Q: What is the target, and where is the site?

A: It is a DUF86 domain-containing protein from Actinomycetota, possibly just one domain. The site is mostly helical, drawing on both ends of the chain.

Q: Here is the target: MVDTDRVRRLLVMLERYRDLLAEDAPDPFRRRHLVQTAAQICIDLANHVIAADGHRTPRDYGDAFRVLAEVGVLDDGLAGRMIALAGARNLIVHLYAEVDDELLARSIRDGGLDDLGAFAARIAALAA

And the starting nanobody: EVQLVESGGGLVQAGGSLRLSCVASGITSPLFIMAWYRQPPGNERDWVATIVGSSIAYADSVKGRFTVSRDNAKNTLYLQMNSLEPEDTATYYCWDLDNKIWGQGTLVTVSS

Predicted starting complex, target first:
């Protein structure tokens, strides 16, 4: 069973990062940090649900979202977009000179915030 | 202490609409994570919709027919139910993650 207090704390933090990403943020390095942290929170939530419910062990961060789709927590569309988020987080962490800041900004503006919110709402439903 | 009170349930014919309210009392700040669940007669409690901040997710069975909204000034969560079907018959419950409490429920009966 999921740890309700941990899920709540991570969801509160995720919403704060969503709010910060929604503000006018002209500094691309701040945006990278906000995206990296929001992605890590999503990965941590996914791994927690997977472990708590005894699902298949993910092979990497993106695979955590595939597992959630396999068990019906996420639809395939949202899972695919969350896998892309894990990829962006890996790029920021490991290949920072290759990050395309304009693409990152567009991705957030053009649905990325909604994807984070949809993920949060699906995870919150499991904590009841 | 925090309490949730649902209202707005009743008998409605198929195709009709109802608006449920969940009023929170005893809170000192706006509630962050809330949800609607329903329990059909003789069945387990099923998830309907969840709101986290401004983000909302719906169960597939109600998507497009039900709409969640929140009025923070009134500490009230709403569920607008349109195009109701007999399968929507259930006791509807409001839930608050922050305080880990349920409301008492409000019965919705959809007749054909």

How do they meet?

A: With each chain numbered sequentially, the nanobody covers target residues from T4 to R18 and from G117 to A128. All structures and effects here are computed predictions, not measurements.

Q: Is S54E/L97D in the binder bad news for binding?

A: Yes, predicted binding suffers badly, and no reliable pose emerges. S54 only grazed target E15 and R18, while L97 rested against target R8. Either new acid could be responsible.

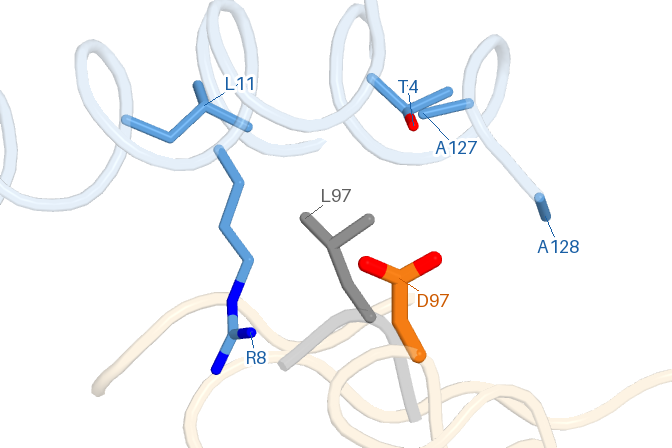
L97D near target T4, R8 and L11, with the old side chain gray, the new one orange and target residues blue. These views use one predicted model apiece and draw its polar contacts as dashes; the text goes by what most predictions agree on, which may be fewer bonds.

Q: Characterise the effect of Y58H/W95S.

A: Strongly unfavourable in the model, with no dependable pose. Y58 hardly reached target R122, but W95 covered target A127 and A128. Losing that large ring is a plausible cause, though the changes come together.

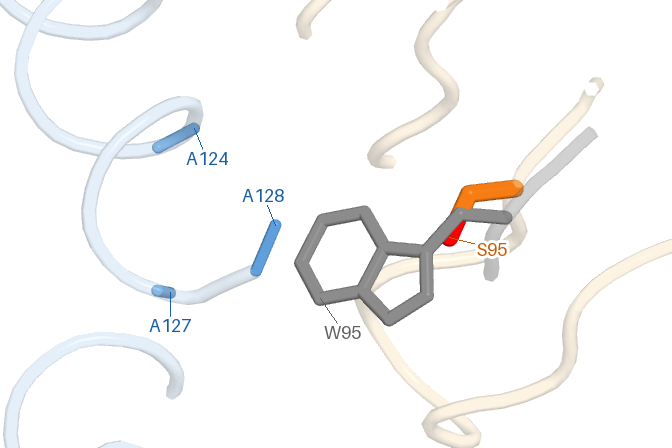
W95S beside target A124, A127 and A128.

Q: Does I33T retain less affinity than the parent sequence?

A: Yes, it is predicted to retain less, and its placement is uncertain. I33 lay against target L11, where a polar hydroxyl may be a poor match.

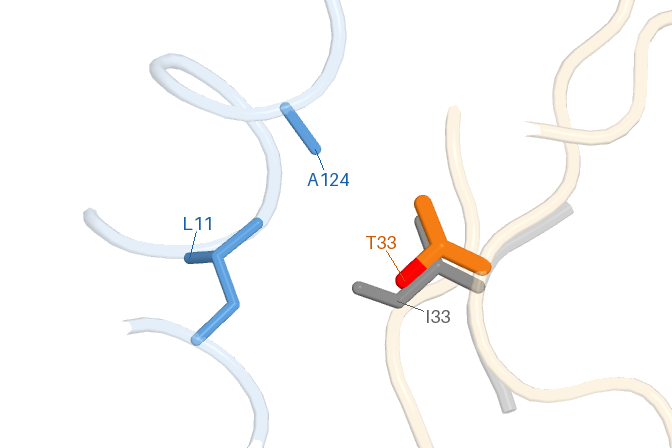
I33T beside target L11 and A124.

Q: Predict the outcome of I33V on complex formation.

A: Complex formation is predicted to be favoured, so this becomes the parent sequence. V33 only brushes target L11 and A124, while binder L97 and D98 gain packing against target T4 and R8, respectively. A smaller, still nonpolar side chain may let neighbours settle closer.

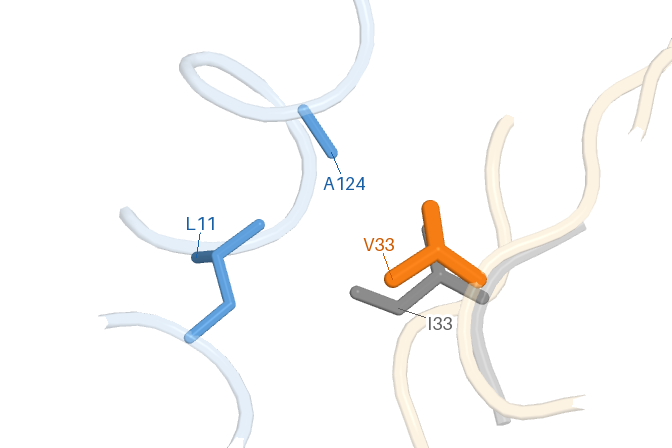
I33V with target L11 and A124.

Q: Could F32L weaken the interaction?

A: Yes, it likely does. In the parent sequence, F32 spans target L11, V12 and E15. Leucine keeps only the latter two, and binder S54 loses a backbone hydrogen bond to target E15. The broader ring seems to fit better.

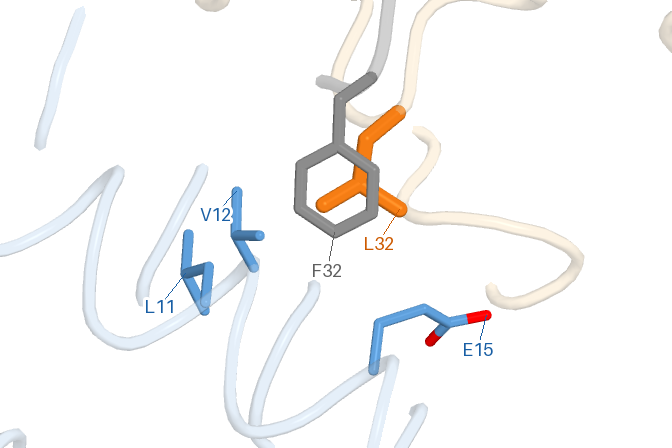
F32L against target L11, V12 and E15.

Q: Is V52Y bad news for binding?

A: Yes, binding is expected to suffer, and the pose becomes unclear. V52 nestles against target A120 and A121, where tyrosine is probably too bulky.

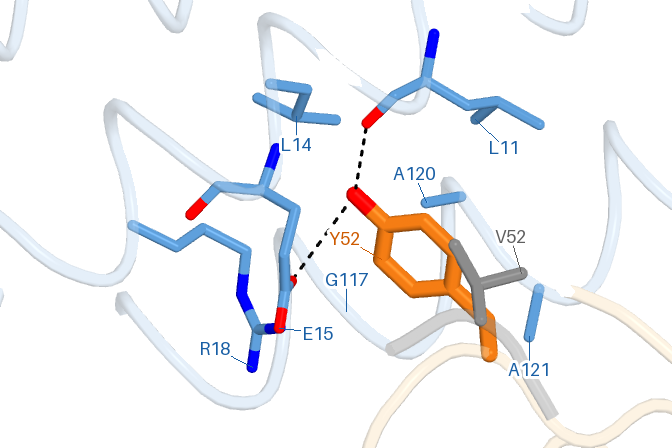
V52Y near target E15, R18, A120 and A121.

Q: What is the effect of S54D/S55G?

A: Favourable: modelled binding improves, and both changes carry forward. D54 forms a salt bridge with target R18, though it sits near the like-charged target E15, to which S54's backbone had hydrogen-bonded. G55 gives up serine's hydrogen bond to R18 and its packing on target G117. The salt bridge may outweigh those losses.

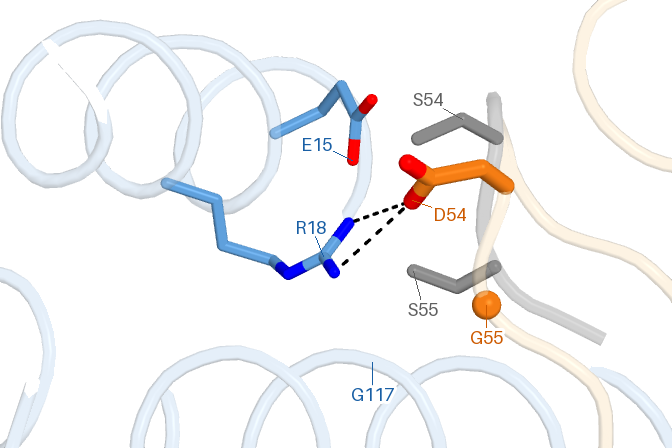
S54D/S55G with target E15, R18 and G117.

Q: Does V33A/D98E retain less affinity than the parent sequence?

A: No, it is predicted to hold more, and becomes the new parent sequence. A33 has no lasting target contact, and E98 trades D98's salt bridge with target R8 for a light touch. These contacts do not explain the gain, and neither change can be credited alone.

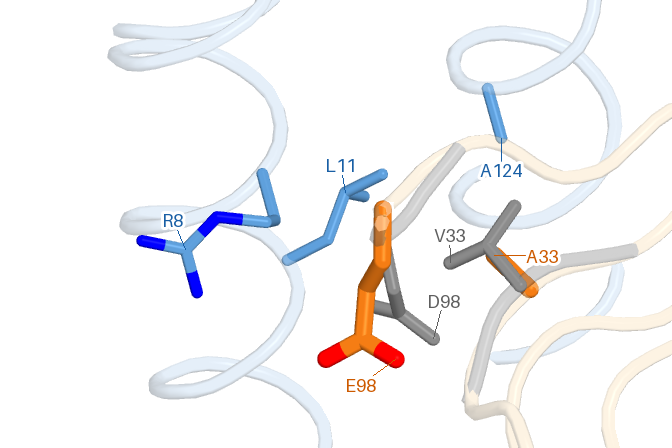
V33A/D98E near target R8, L11 and A124.

Q: Predict the outcome of F32L/W95N.

A: Complex formation is predicted to be strongly disfavoured, without a convincing pose. Two aromatic contacts go at once: F32 on target L11, V12 and E15, and W95 on target A127 and A128.

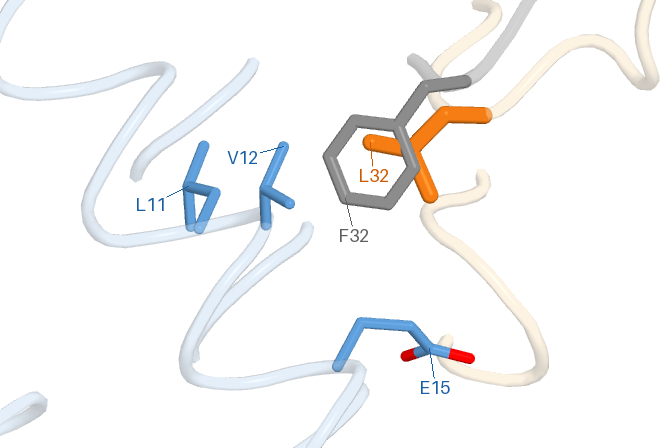
F32L beside target L11, V12 and E15.

Q: Could F32L/G53A weaken the interaction?

A: Yes, it likely weakens it greatly, leaving no trustworthy pose. Besides removing the F32 ring, it adds a methyl where G53 skimmed target E15. That may crowd the loop, but G53A is not seen alone.

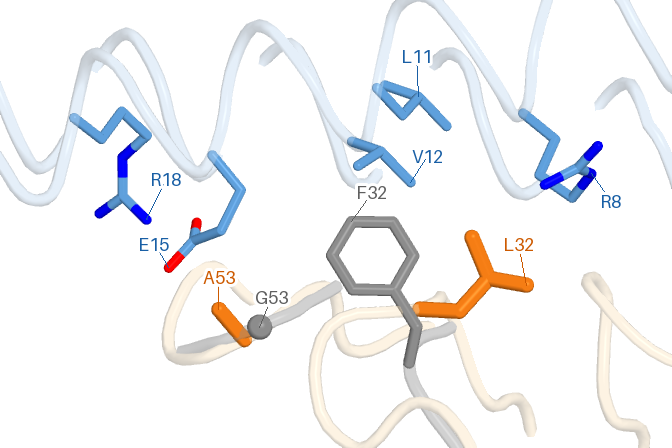
F32L/G53A near target L11, V12, E15 and R18.

Q: Is G55D bad news for binding?

A: Yes, predicted binding falls sharply, and the model finds no clear placement. G55 lies lightly against target R18, G117 and A121. Despite the nearby arginine, there may be too little room for aspartate.

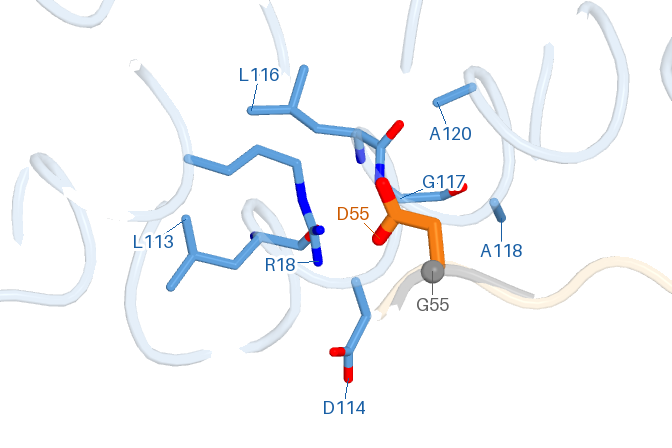
G55D laid onto the parent sequence's pose, near target R18, D114 and G117.

Q: Characterise the effect of T50S.

A: Favourable: computed binding improves, and S50 joins the parent sequence. T50 packed against target A121, whereas serine hydrogen-bonds to that residue's backbone. Dropping the methyl may free the hydroxyl to line up.

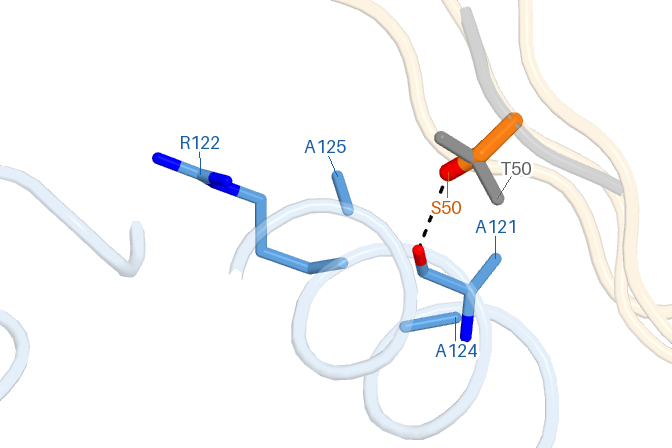
T50S beside target A121, R122 and A125.

Q: Does A57L/W95V retain less affinity than the parent sequence?

A: Yes, far less is predicted, and the nanobody docks differently. A57 sat against target A121 and R122, but L57 meets target Q36 and T37. V95 has no steady contact to replace tryptophan's hold on target A127 and A128. Crowding, lost packing or both could drive the move.

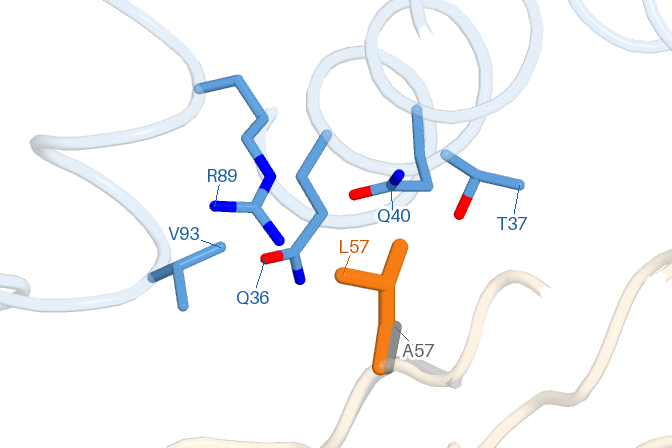
A57L near target Q36 and T37, with the old binder laid onto the new pose.

Q: How does S50R affect complex formation?

A: It is predicted to be heavily disfavoured, with no settled pose. S50 reaches the backbone of target A121, so a long, charged arginine probably cannot fit against that helix.

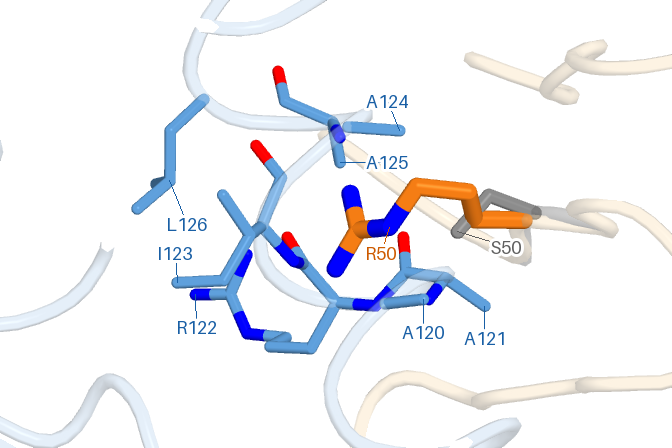
S50R laid onto the parent sequence's pose, near target A121, R122 and A125.

Q: Could G55L/I56Y weaken the interaction?

A: Yes, a large loss is expected, and the pose is unresolved. G55 and I56 both just graze the target around G117 and A121. Added bulk may push the loop away, though the two changes cannot be separated.

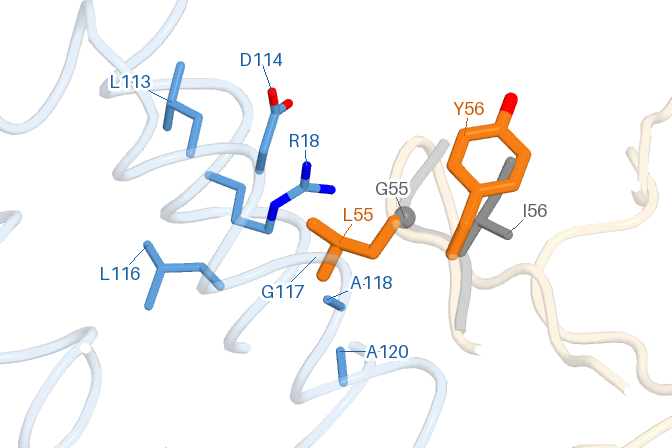
G55L/I56Y laid onto the parent sequence's pose, near target R18, G117 and A118.

Q: Is D54I bad news for binding?

A: Yes, modelled binding suffers greatly. Isoleucine still packs against target R18 but cannot form a salt bridge. That charge pairing appears to be worth more than relief from repulsion by target E15.

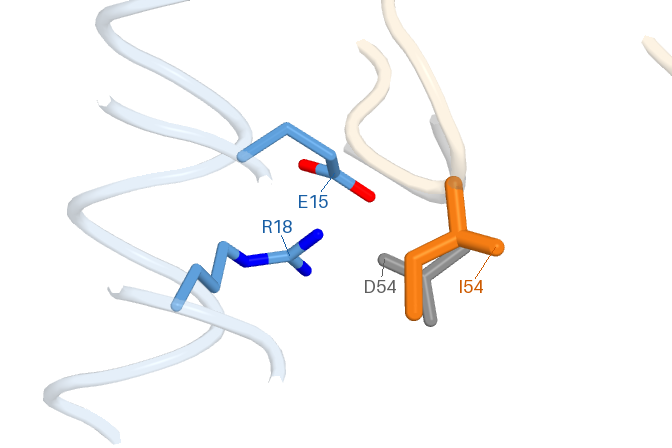
D54I with target E15 and R18.

Q: Characterise the effect of G55S.

A: Unfavourable: predicted binding declines, even though serine regains its hydrogen bond to target R18 and its packing on target G117. The contacts do not explain this. Glycine's small size or backbone freedom may matter more.

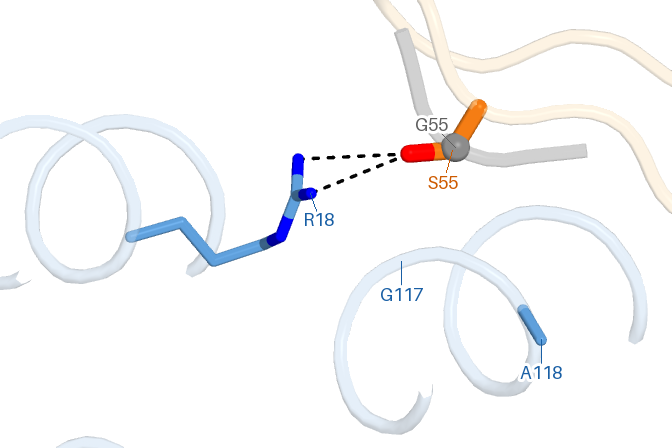
G55S beside target R18, G117 and A118.

Q: Does S50V retain less affinity than the parent sequence?

A: Yes, much less is predicted. Valine packs against target A121 and A125 but loses the hydrogen bond to the A121 backbone. Alongside threonine and arginine, this suggests the position needs a small, unbranched side chain with a hydroxyl.

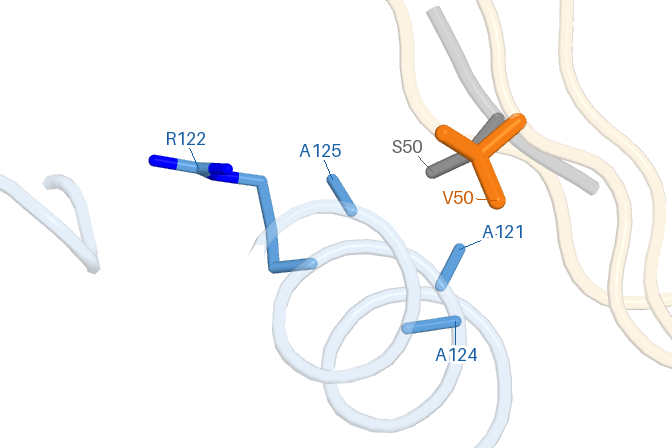
S50V against target A121, R122 and A125.

Q: Which design comes out best overall?

A: The one carrying I33A/T50S/S54D/S55G/D98E. It is predicted to bind far better than the start, with a confidently modelled interface.

Its sequence is: EVQLVESGGGLVQAGGSLRLSCVASGITSPLFAMAWYRQPPGNERDWVASIVGDGIAYADSVKGRFTVSRDNAKNTLYLQMNSLEPEDTATYYCWDLENKIWGQGTLVTVSS

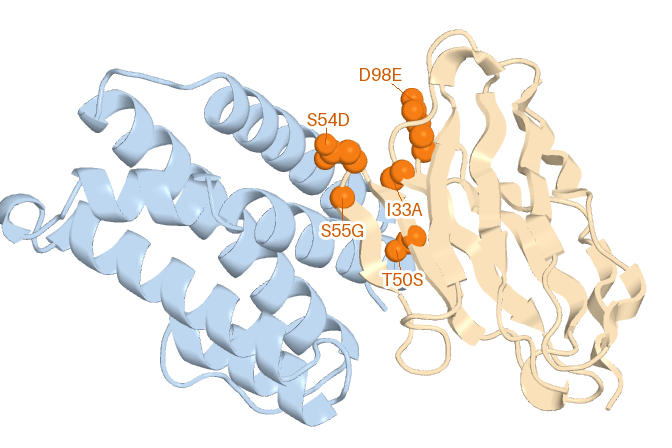
The whole final complex, with the target pale blue, the binder pale orange and side chains that differ from the start as orange spheres.

Q: What does this target want from a binder?

A: The predictions favour aromatic cover at two spots: binder F32 over target L11, V12 and E15, and binder W95 over target A127 and A128, although W95 is only ever replaced alongside another change. Along the target's alanine-rich helix they favour compact residues, with S50 hydrogen-bonding to the A121 backbone, valine at 52 and glycine at 55. Aspartate suits binder position 54, opposite target R18, and a small nonpolar residue suits position 33.

Other binder contacts persist without being probed individually. Y37 hydrogen-bonds to the backbone of target A125, W47 packs on target R122 and A125, W102 on target A128, and L97 on target R8, while K100 pairs with target D5.

The predictions argue against shrinking the aromatics, adding bulk at binder positions 50, 52 or 55, placing threonine at 33, or swapping the polar partners at 50 and 54 for hydrophobic ones.